A binder for this bacterial DUF3597 domain-containing protein faces a problem of mixed chemistry. The site is largely helical, with nonpolar side chains lying among charged and polar ones. A partner must shield the former from water without leaving the latter buried and unpaired.

The target sequence: MSILGNILGKIFKRKDEPKAPSAPSQPAPTSTPVQPQVTAAAATAPQPAPAVDVAGILDFMNEQRDQKLNWRTSIVDLMKLCGMESSLAERKELADELGYTGDKSDSASMNIWLHKQVLQKIVDNGGQLPGDMTP

The starting design, a minibinder of 84 residues: QSSSKSDRILLKILENILKQFKAYIEKFEKKDKQLEQQHQQQQQQQQQDDEEFFRRRRRRRRRARRNLQQFQQMIKNIKRKLSQ

Folding the sequences together gives this model.
Amino acid sequence: MSILGNILGKIFKRKDEPKAPSAPSQPAPTSTPVQPQVTAAAATAPQPAPAVDVAGILDFMNEQRDQKLNWRTSIVDLMKLCGMESSLAERKELADELGYTGDKSDSASMNIWLHKQVLQKIVDNGGQLPGDMTP
Amino acid sequence: QSSSKSDRILLKILENILKQFKAYIEKFEKKDKQLEQQHQQQQQQQQQDDEEFFRRRRRRRRRARRNLQQFQQMIKNIKRKLSQ
């Protein structure tokens, strides 16, 4: 009898991120006349740097916590997960630094804006987030 | 505000993420050592289940290390832009 087998029998994650390419969405080709499509340009087009899986990083950190944080929906939780102060005063200061022009006493609206701005900045600089989180 | 100020704010946020991510990776790896030591002391009986468990943890560790390297490069690139 195996102690480790007993443990494994209780904990089985299968959520293997699937990764088989989901072949179905072959993009429809573009319209007509393909100029010899810039084969040279396509070959020399700047290749995108590999996107950094920021969602995977944040999920990994969250997985190690006893109490999970909702970093996908909450700027406060995102800041806590990142080791930052997340008090209202700190959020107002961050909002000023990022150029928020709304009413900072409406903290709900400010928080929503902050969350979007931080995530958008990460994406703009090569981070990758789930598509449903892009602004 | 200027995009340089916005980039400096982003860099600060990313450095905090990097610091926390490195700490969590080290914690994960320490746990792996502890689990492997316990496994070695009790081992002999259920080789297949144990192999799958440690294979899954090794995959997760390697992915985290790969993401760390990519994230460090992203920060390095941002720092290079700021130092012009």

All structures and outcomes here are computed rather than measured, with each edit's effect inferred from a predicted complex. Every mutant is made from the best binder so far, called the reference.

## Mutant 1: position 21

The edit is phenylalanine 21 to proline, in the binder's first helix. The starting design has no reliable placement on the target, so Phe21 has no assignable partners. With proline, interaction is predicted to be disfavoured. The placement remains uncertain, but proline lacks a backbone amide hydrogen and may disrupt the helix. Phe21 stays.

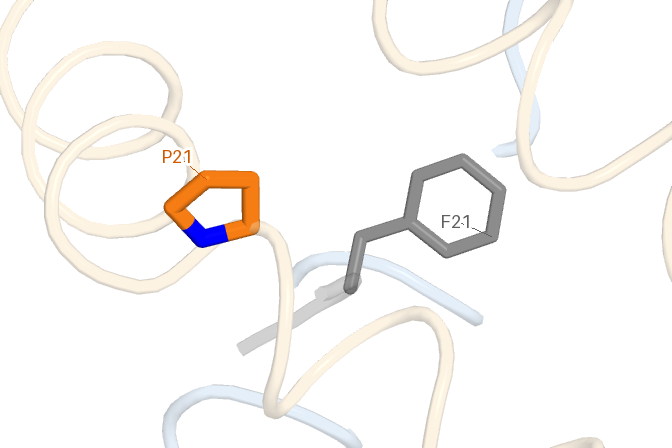
Phenylalanine 21 to proline, with the old binder laid onto the new pose, the old side chain gray and the new one orange; target residues, blue in close-ups, are too distant to appear. Only one of the repeated predictions is pictured each time, with dashes for its possible hydrogen bonds; only those that persist from model to model count as bonds in the text.

## Mutant 2: positions 26 and 39

Glutamate 26 to lysine and histidine 39 to tyrosine alter two first-helix residues whose partners are likewise unknown. Predicted affinity turns out essentially unchanged. Neither new side chain touches the target consistently, which may explain why even a charge reversal is tolerated. Neither edit is kept.

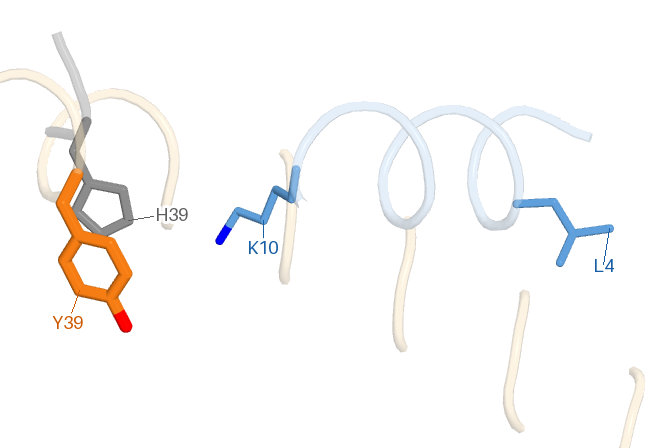
Histidine 39 to tyrosine, with target Leu4 and Lys10.

## Mutant 3: position 70

Glutamine 70 to lysine puts a positive charge on the second helix, replacing an amide with no established contacts. Computed affinity holds. The complex is still too uncertain to interpret, and the starting design remains the reference.

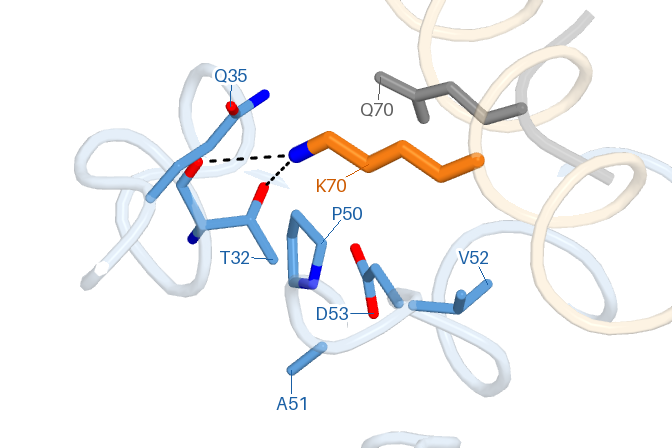
Glutamine 70 to lysine, with target residues including Pro50, Ala51, Val52 and Asp53.

## Mutant 4: positions 9 and 13

Isoleucine 9 to valine and isoleucine 13 to phenylalanine lie a turn apart on the first helix, where neither isoleucine has defined partners. Predicted binding is better than that of the reference.

Val9 now rests against target Leu94, Glu97 and Leu98, while Phe13 nestles among target Leu78, Met79, Met84, Leu94 and Val118. A broad aromatic ring plausibly fills this nonpolar cluster, with the smaller valine fitting alongside, although their contributions cannot be separated. This mutant becomes the reference.

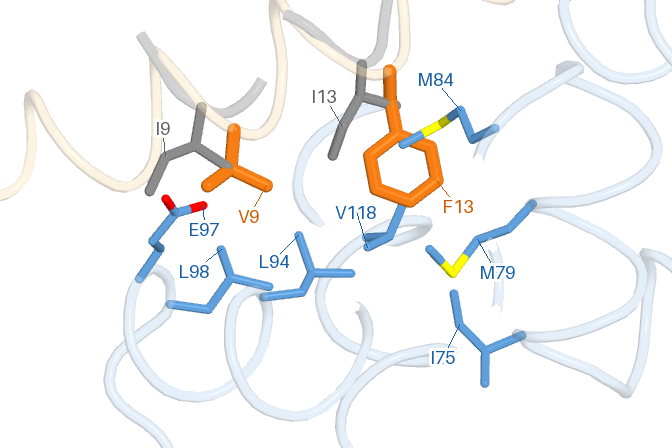
Isoleucine 13 to phenylalanine and isoleucine 9 to valine, with target Ile75, Met79, Met84, Leu94, Glu97, Leu98 and Val118.

## Mutant 5: positions 17 and 60

Isoleucine 17 to tyrosine is paired with arginine 60 to alanine. Ile17, on the first helix, touches target Leu58 and Cys82. Arg60, on the second, lies against target Phe60 and forms a salt bridge with target Glu63. Modelled binding goes down sharply.

The binder no longer has a dependable placement. Tyrosine may be too bulky and polar for the isoleucine's place, and alanine cannot form the salt bridge, so either edit could be responsible. Both are discarded.

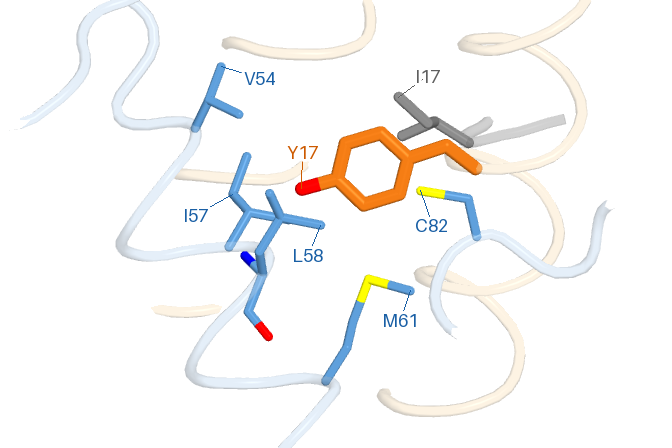
Isoleucine 17 to tyrosine, with target Val54, Ile57, Leu58, Met61 and Cys82.

## Mutant 6: position 6

Serine 6 to threonine changes a first-helix residue that hydrogen-bonds to target Lys121. Interaction is expected to be largely unaffected. The binder shifts, and Thr6 keeps the bond while also touching target Leu98. The hydroxyl common to both residues may be all this position needs. Ser6 stays.

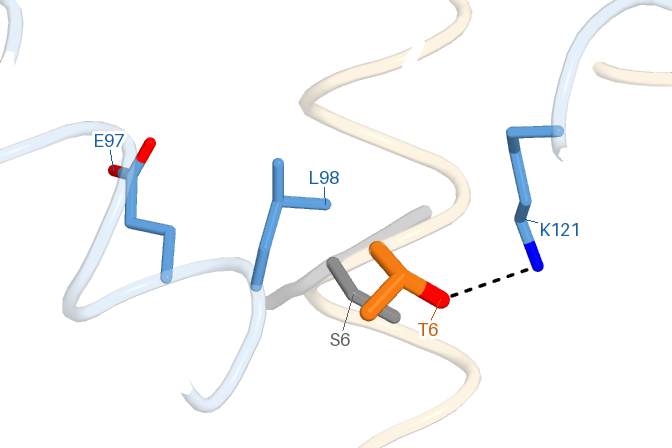
Serine 6 to threonine, with target Glu97, Leu98 and Lys121.

## Mutant 7: position 9

Valine 9 to leucine lengthens the side chain that meets target Leu94, Glu97 and Leu98. Predicted affinity turns out lower, and the binding geometry becomes uncertain. Since both residues are nonpolar, shape is the likely cause: leucine branches farther from the backbone and may crowd this surface. Val9 stays.

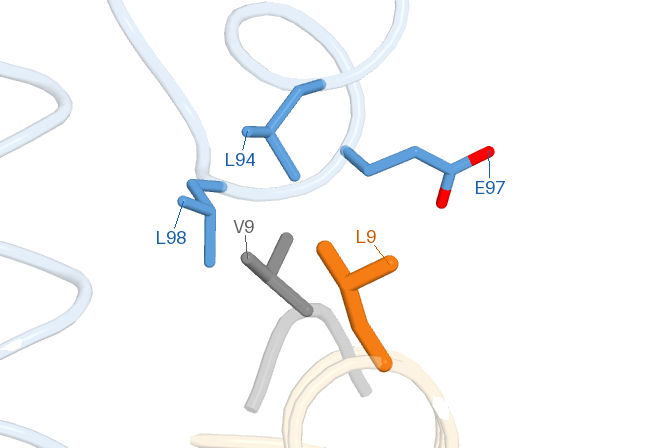
Valine 9 to leucine, with target Leu94, Glu97 and Leu98.

## Mutant 8: positions 17 and 56

Isoleucine 17 to valine shortens the residue touching target Leu58 and Cys82, while arginine 56 to tryptophan replaces a second-helix residue with no regular partner. As a result, computed affinity decreases.

No trustworthy arrangement of the complex emerges. Together with the tyrosine mutant, this suggests that position 17 needs a closely matched size, but both mutants carry a second edit that clouds the inference. The reference stands.

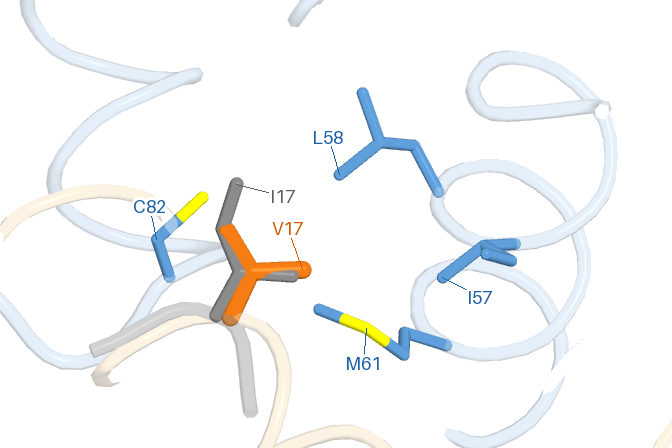
Isoleucine 17 to valine, with target Ile57, Leu58, Met61 and Cys82.

## Mutant 9: position 24

Tyrosine 24 to alanine removes a first-helix ring that lies against target Met61 and Gln64. Predicted binding is better than that of the reference.

The binder repositions, and Ala24 touches target Phe60 as well as both earlier partners. Binder Ile17 gains contact with target Met61 as binder Gln20 loses it. Target Gln64 now meets binder Phe28, and its backbone forms a hydrogen bond with binder Lys27. The tyrosine probably acts as a spacer, whereas small, helix-favouring alanine lets its neighbours approach. The edit is carried forward.

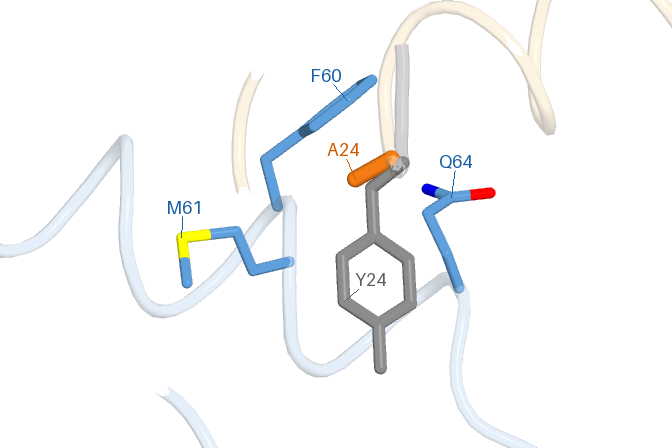
Tyrosine 24 to alanine, with the old binder laid onto the new pose, beside target Phe60, Met61 and Gln64.

## Mutant 10: positions 44 and 47

Glutamine 44 to glycine and glutamine 47 to histidine fall in the loop between the binder's helices. Gln44 has no persistent partner, and Gln47 only grazes target Asn6, Ile7 and Lys10. Modelled binding goes up greatly.

The binder shifts again, yet neither new residue engages the target steadily, so the contacts do not explain the gain. Glycine might ease the turn between the helices, but neither edit is tested alone. Both enter the reference.

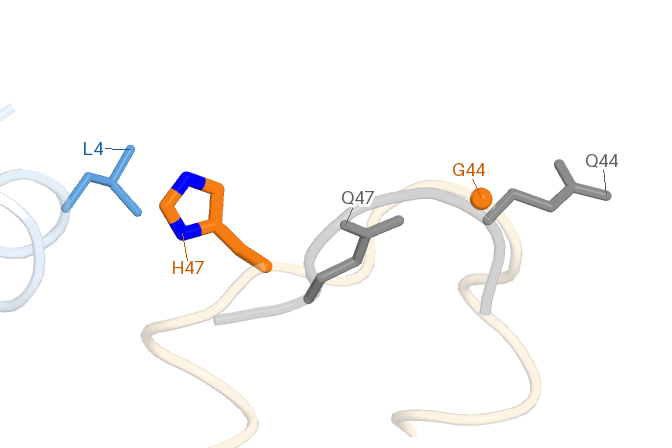
Glutamine 47 to histidine and glutamine 44 to glycine, with the old binder laid onto the new pose and target Leu4 drawn.

## Mutant 11: positions 9 and 64

Valine 9 to proline accompanies alanine 64 to lysine. Val9 contacts target Leu94, Glu97 and Leu98, and Ala64, on the second helix, contacts target Phe60. In this mutant, interaction is predicted to be disfavoured.

Pro9 loses target Leu94, while Lys64 retains target Phe60 and binder Phe13 gains target Cys82. Lost packing and a helix strained by proline are plausible causes, though the lysine may contribute. Neither edit is kept.

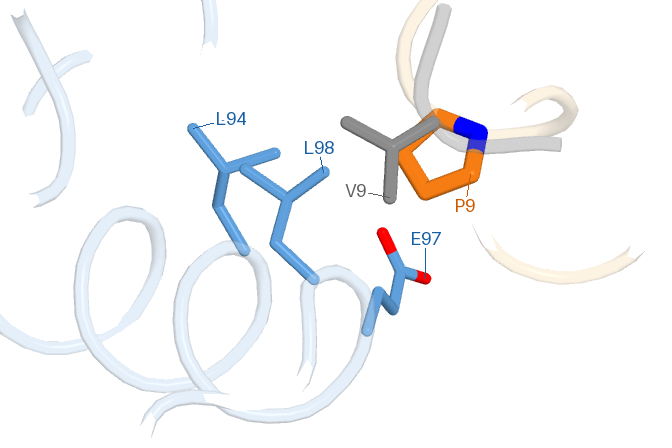
Valine 9 to proline, with target Leu94, Glu97 and Leu98.

## Mutant 12: positions 14 and 27

The edits are leucine 14 to methionine and lysine 27 to isoleucine, both in the first helix. Leu14 brushes target Ile122, while Lys27 lies along target Gln64 and hydrogen-bonds to its backbone. Computed affinity turns out about the same.

Met14 has no lasting contact, and Ile27 scarcely reaches target Gln64. New packing of binder Ser6 on target Lys121 and binder Met74 on target Ile122 may offset the lost bond, or that bond may be worth little. The reference stands.

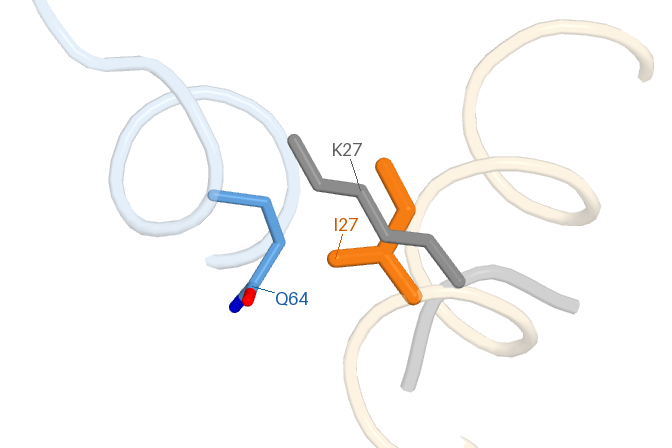
Lysine 27 to isoleucine, with target Gln64.

## Mutant 13: position 47

Histidine 47 to tryptophan enlarges a loop residue with no stable hold on the target. Predicted affinity holds level. Tryptophan finds no steady partner either, so its extra surface presumably goes unused. His47 stays.

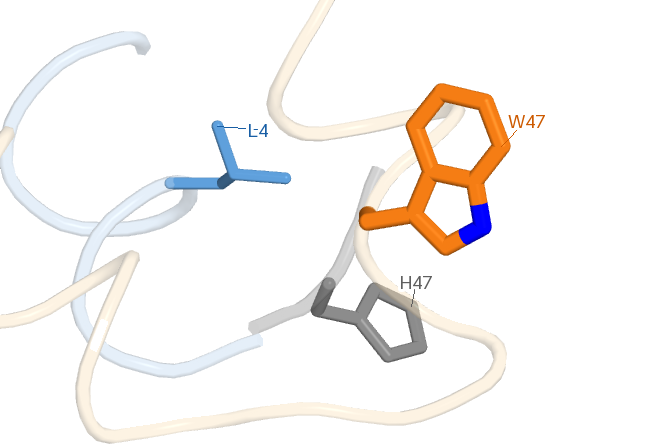
Histidine 47 to tryptophan, with target Leu4.

## Mutant 14: position 28

Phenylalanine 28 to tyrosine adds a hydroxyl to a first-helix ring touching target Phe60 and Gln64. Modelled binding is on par with that of the reference. Tyr28 keeps both partners, suggesting that the hydroxyl neither helps nor obstructs. Phe28 stays.

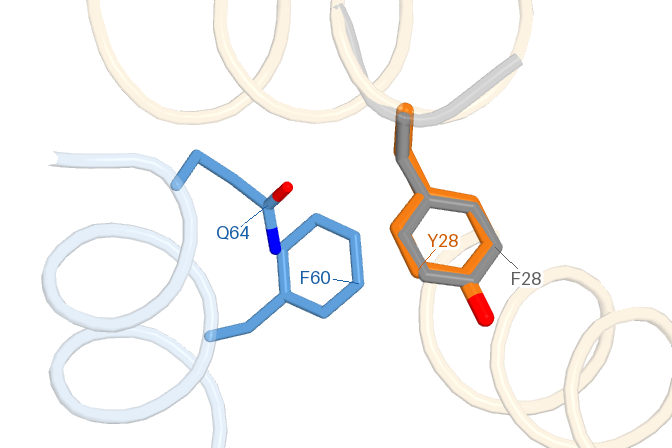
Phenylalanine 28 to tyrosine, with target Phe60 and Gln64.

## Mutant 15: positions 47 and 67

Histidine 47 to tryptophan returns at the unengaged loop position, now with asparagine 67 to aspartate. Asn67, on the second helix, rests on target Ile57. Predicted binding stays put.

Trp47 again lacks a regular partner. Asp67 keeps the packing but brings its negative charge near target Asp53, while binder Lys5 gains contact with target Glu97. Any repulsion seems to be weak or compensated. Neither edit is adopted.

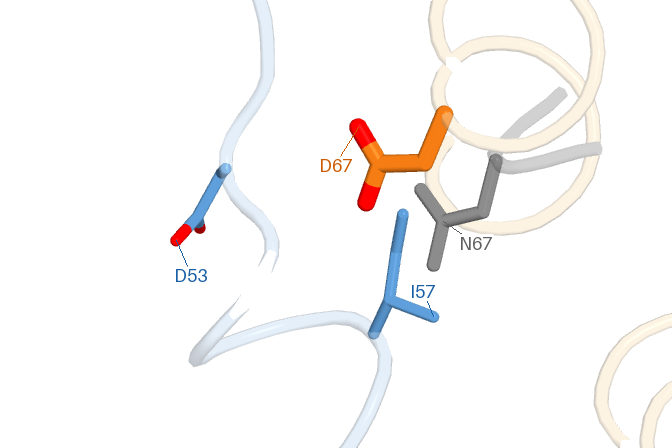
Asparagine 67 to aspartate, with target Asp53 and Ile57.

## Mutant 16: positions 28 and 67

Phenylalanine 28 to asparagine removes the ring beside target Phe60 and Gln64, while asparagine 67 to phenylalanine adds one beside target Ile57. Interaction is expected to be essentially unaffected.

Asn28 keeps both partners. Phe67 spreads across target Asp53, Gly56 and Ile57, but binder Phe71 loses target Val54. Gains and losses may cancel, or both positions may simply be permissive, as their other substitutions suggest. The reference stands.

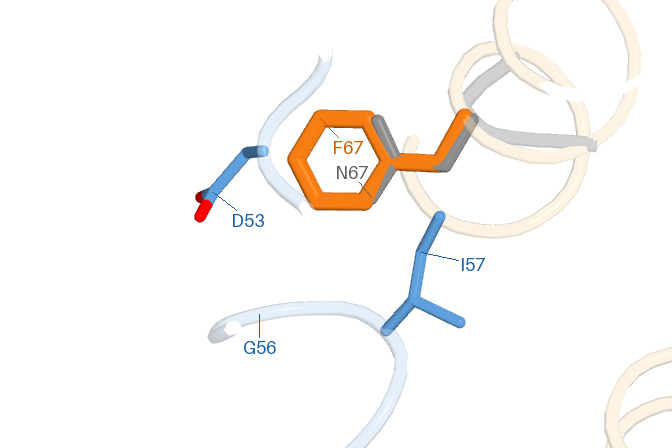
Asparagine 67 to phenylalanine, with target Asp53, Gly56 and Ile57.

## Mutant 17: position 49

Aspartate 49 to phenylalanine replaces a second-helix carboxylate in glancing contact with target Leu4. Computed affinity turns out much the same. The ring makes no consistent contact and probably buries little surface. The edit is not kept.

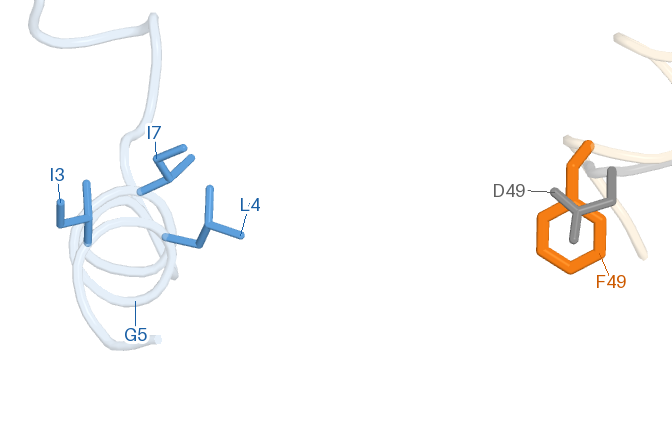
Aspartate 49 to phenylalanine, with target Ile3, Leu4, Gly5 and Ile7.

## What the target asks of a binder

The best design is mutant 10, predicted to bind far better than the start. It carries isoleucine 9 to valine, isoleucine 13 to phenylalanine, tyrosine 24 to alanine, glutamine 44 to glycine and glutamine 47 to histidine.

Its sequence: QSSSKSDRVLLKFLENILKQFKAAIEKFEKKDKQLEQQHQQQQGQQHQDDEEFFRRRRRRRRRARRNLQQFQQMIKNIKRKLSQ

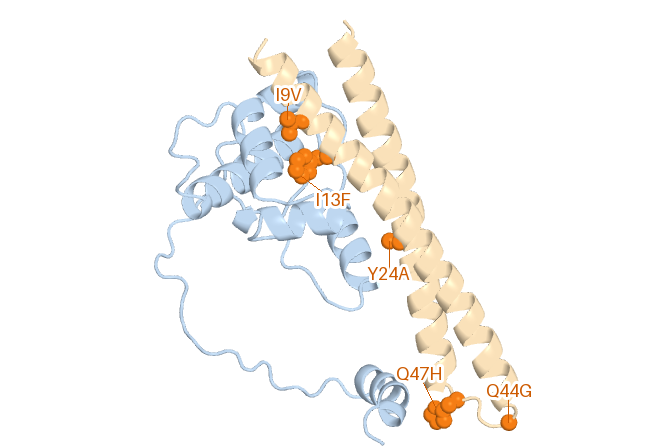
The final complex, with the target pale blue, the binder pale orange and side chains that differ from the start as orange spheres.

The predictions favour a first helix with a nonpolar face of carefully matched sizes. Compact Val9 lies against target Leu94 and Leu98, and aromatic Phe13 occupies the cluster around target Met79, Met84 and Val118. Ile17 meets target Leu58, Met61 and Cys82, Phe21 covers target Ile57, Phe60 and Met61, and small Ala24 appears to permit close approach. On the second helix, Phe71 and Met74 add packing around target Val52.

Polar contacts border this face in the model. Binder Ser6 and Asp7 pair with target Lys121, binder Lys12 with target Glu90, and binder Arg60 with target Glu63, although their individual worth is untested. The predictions also favour the binder loop containing Gly44 and His47, for reasons that remain unclear.

Binder positions 28, 47 and 67 tolerate the substitutions tried, and added aromatic bulk at 47 or 49 brings no predicted benefit. The predictions favour avoiding proline in the first helix, leucine at 9 and tyrosine at 24. More tentatively, because those edits come in pairs, they favour leaving the size of Ile17 and the salt bridge of Arg60 alone.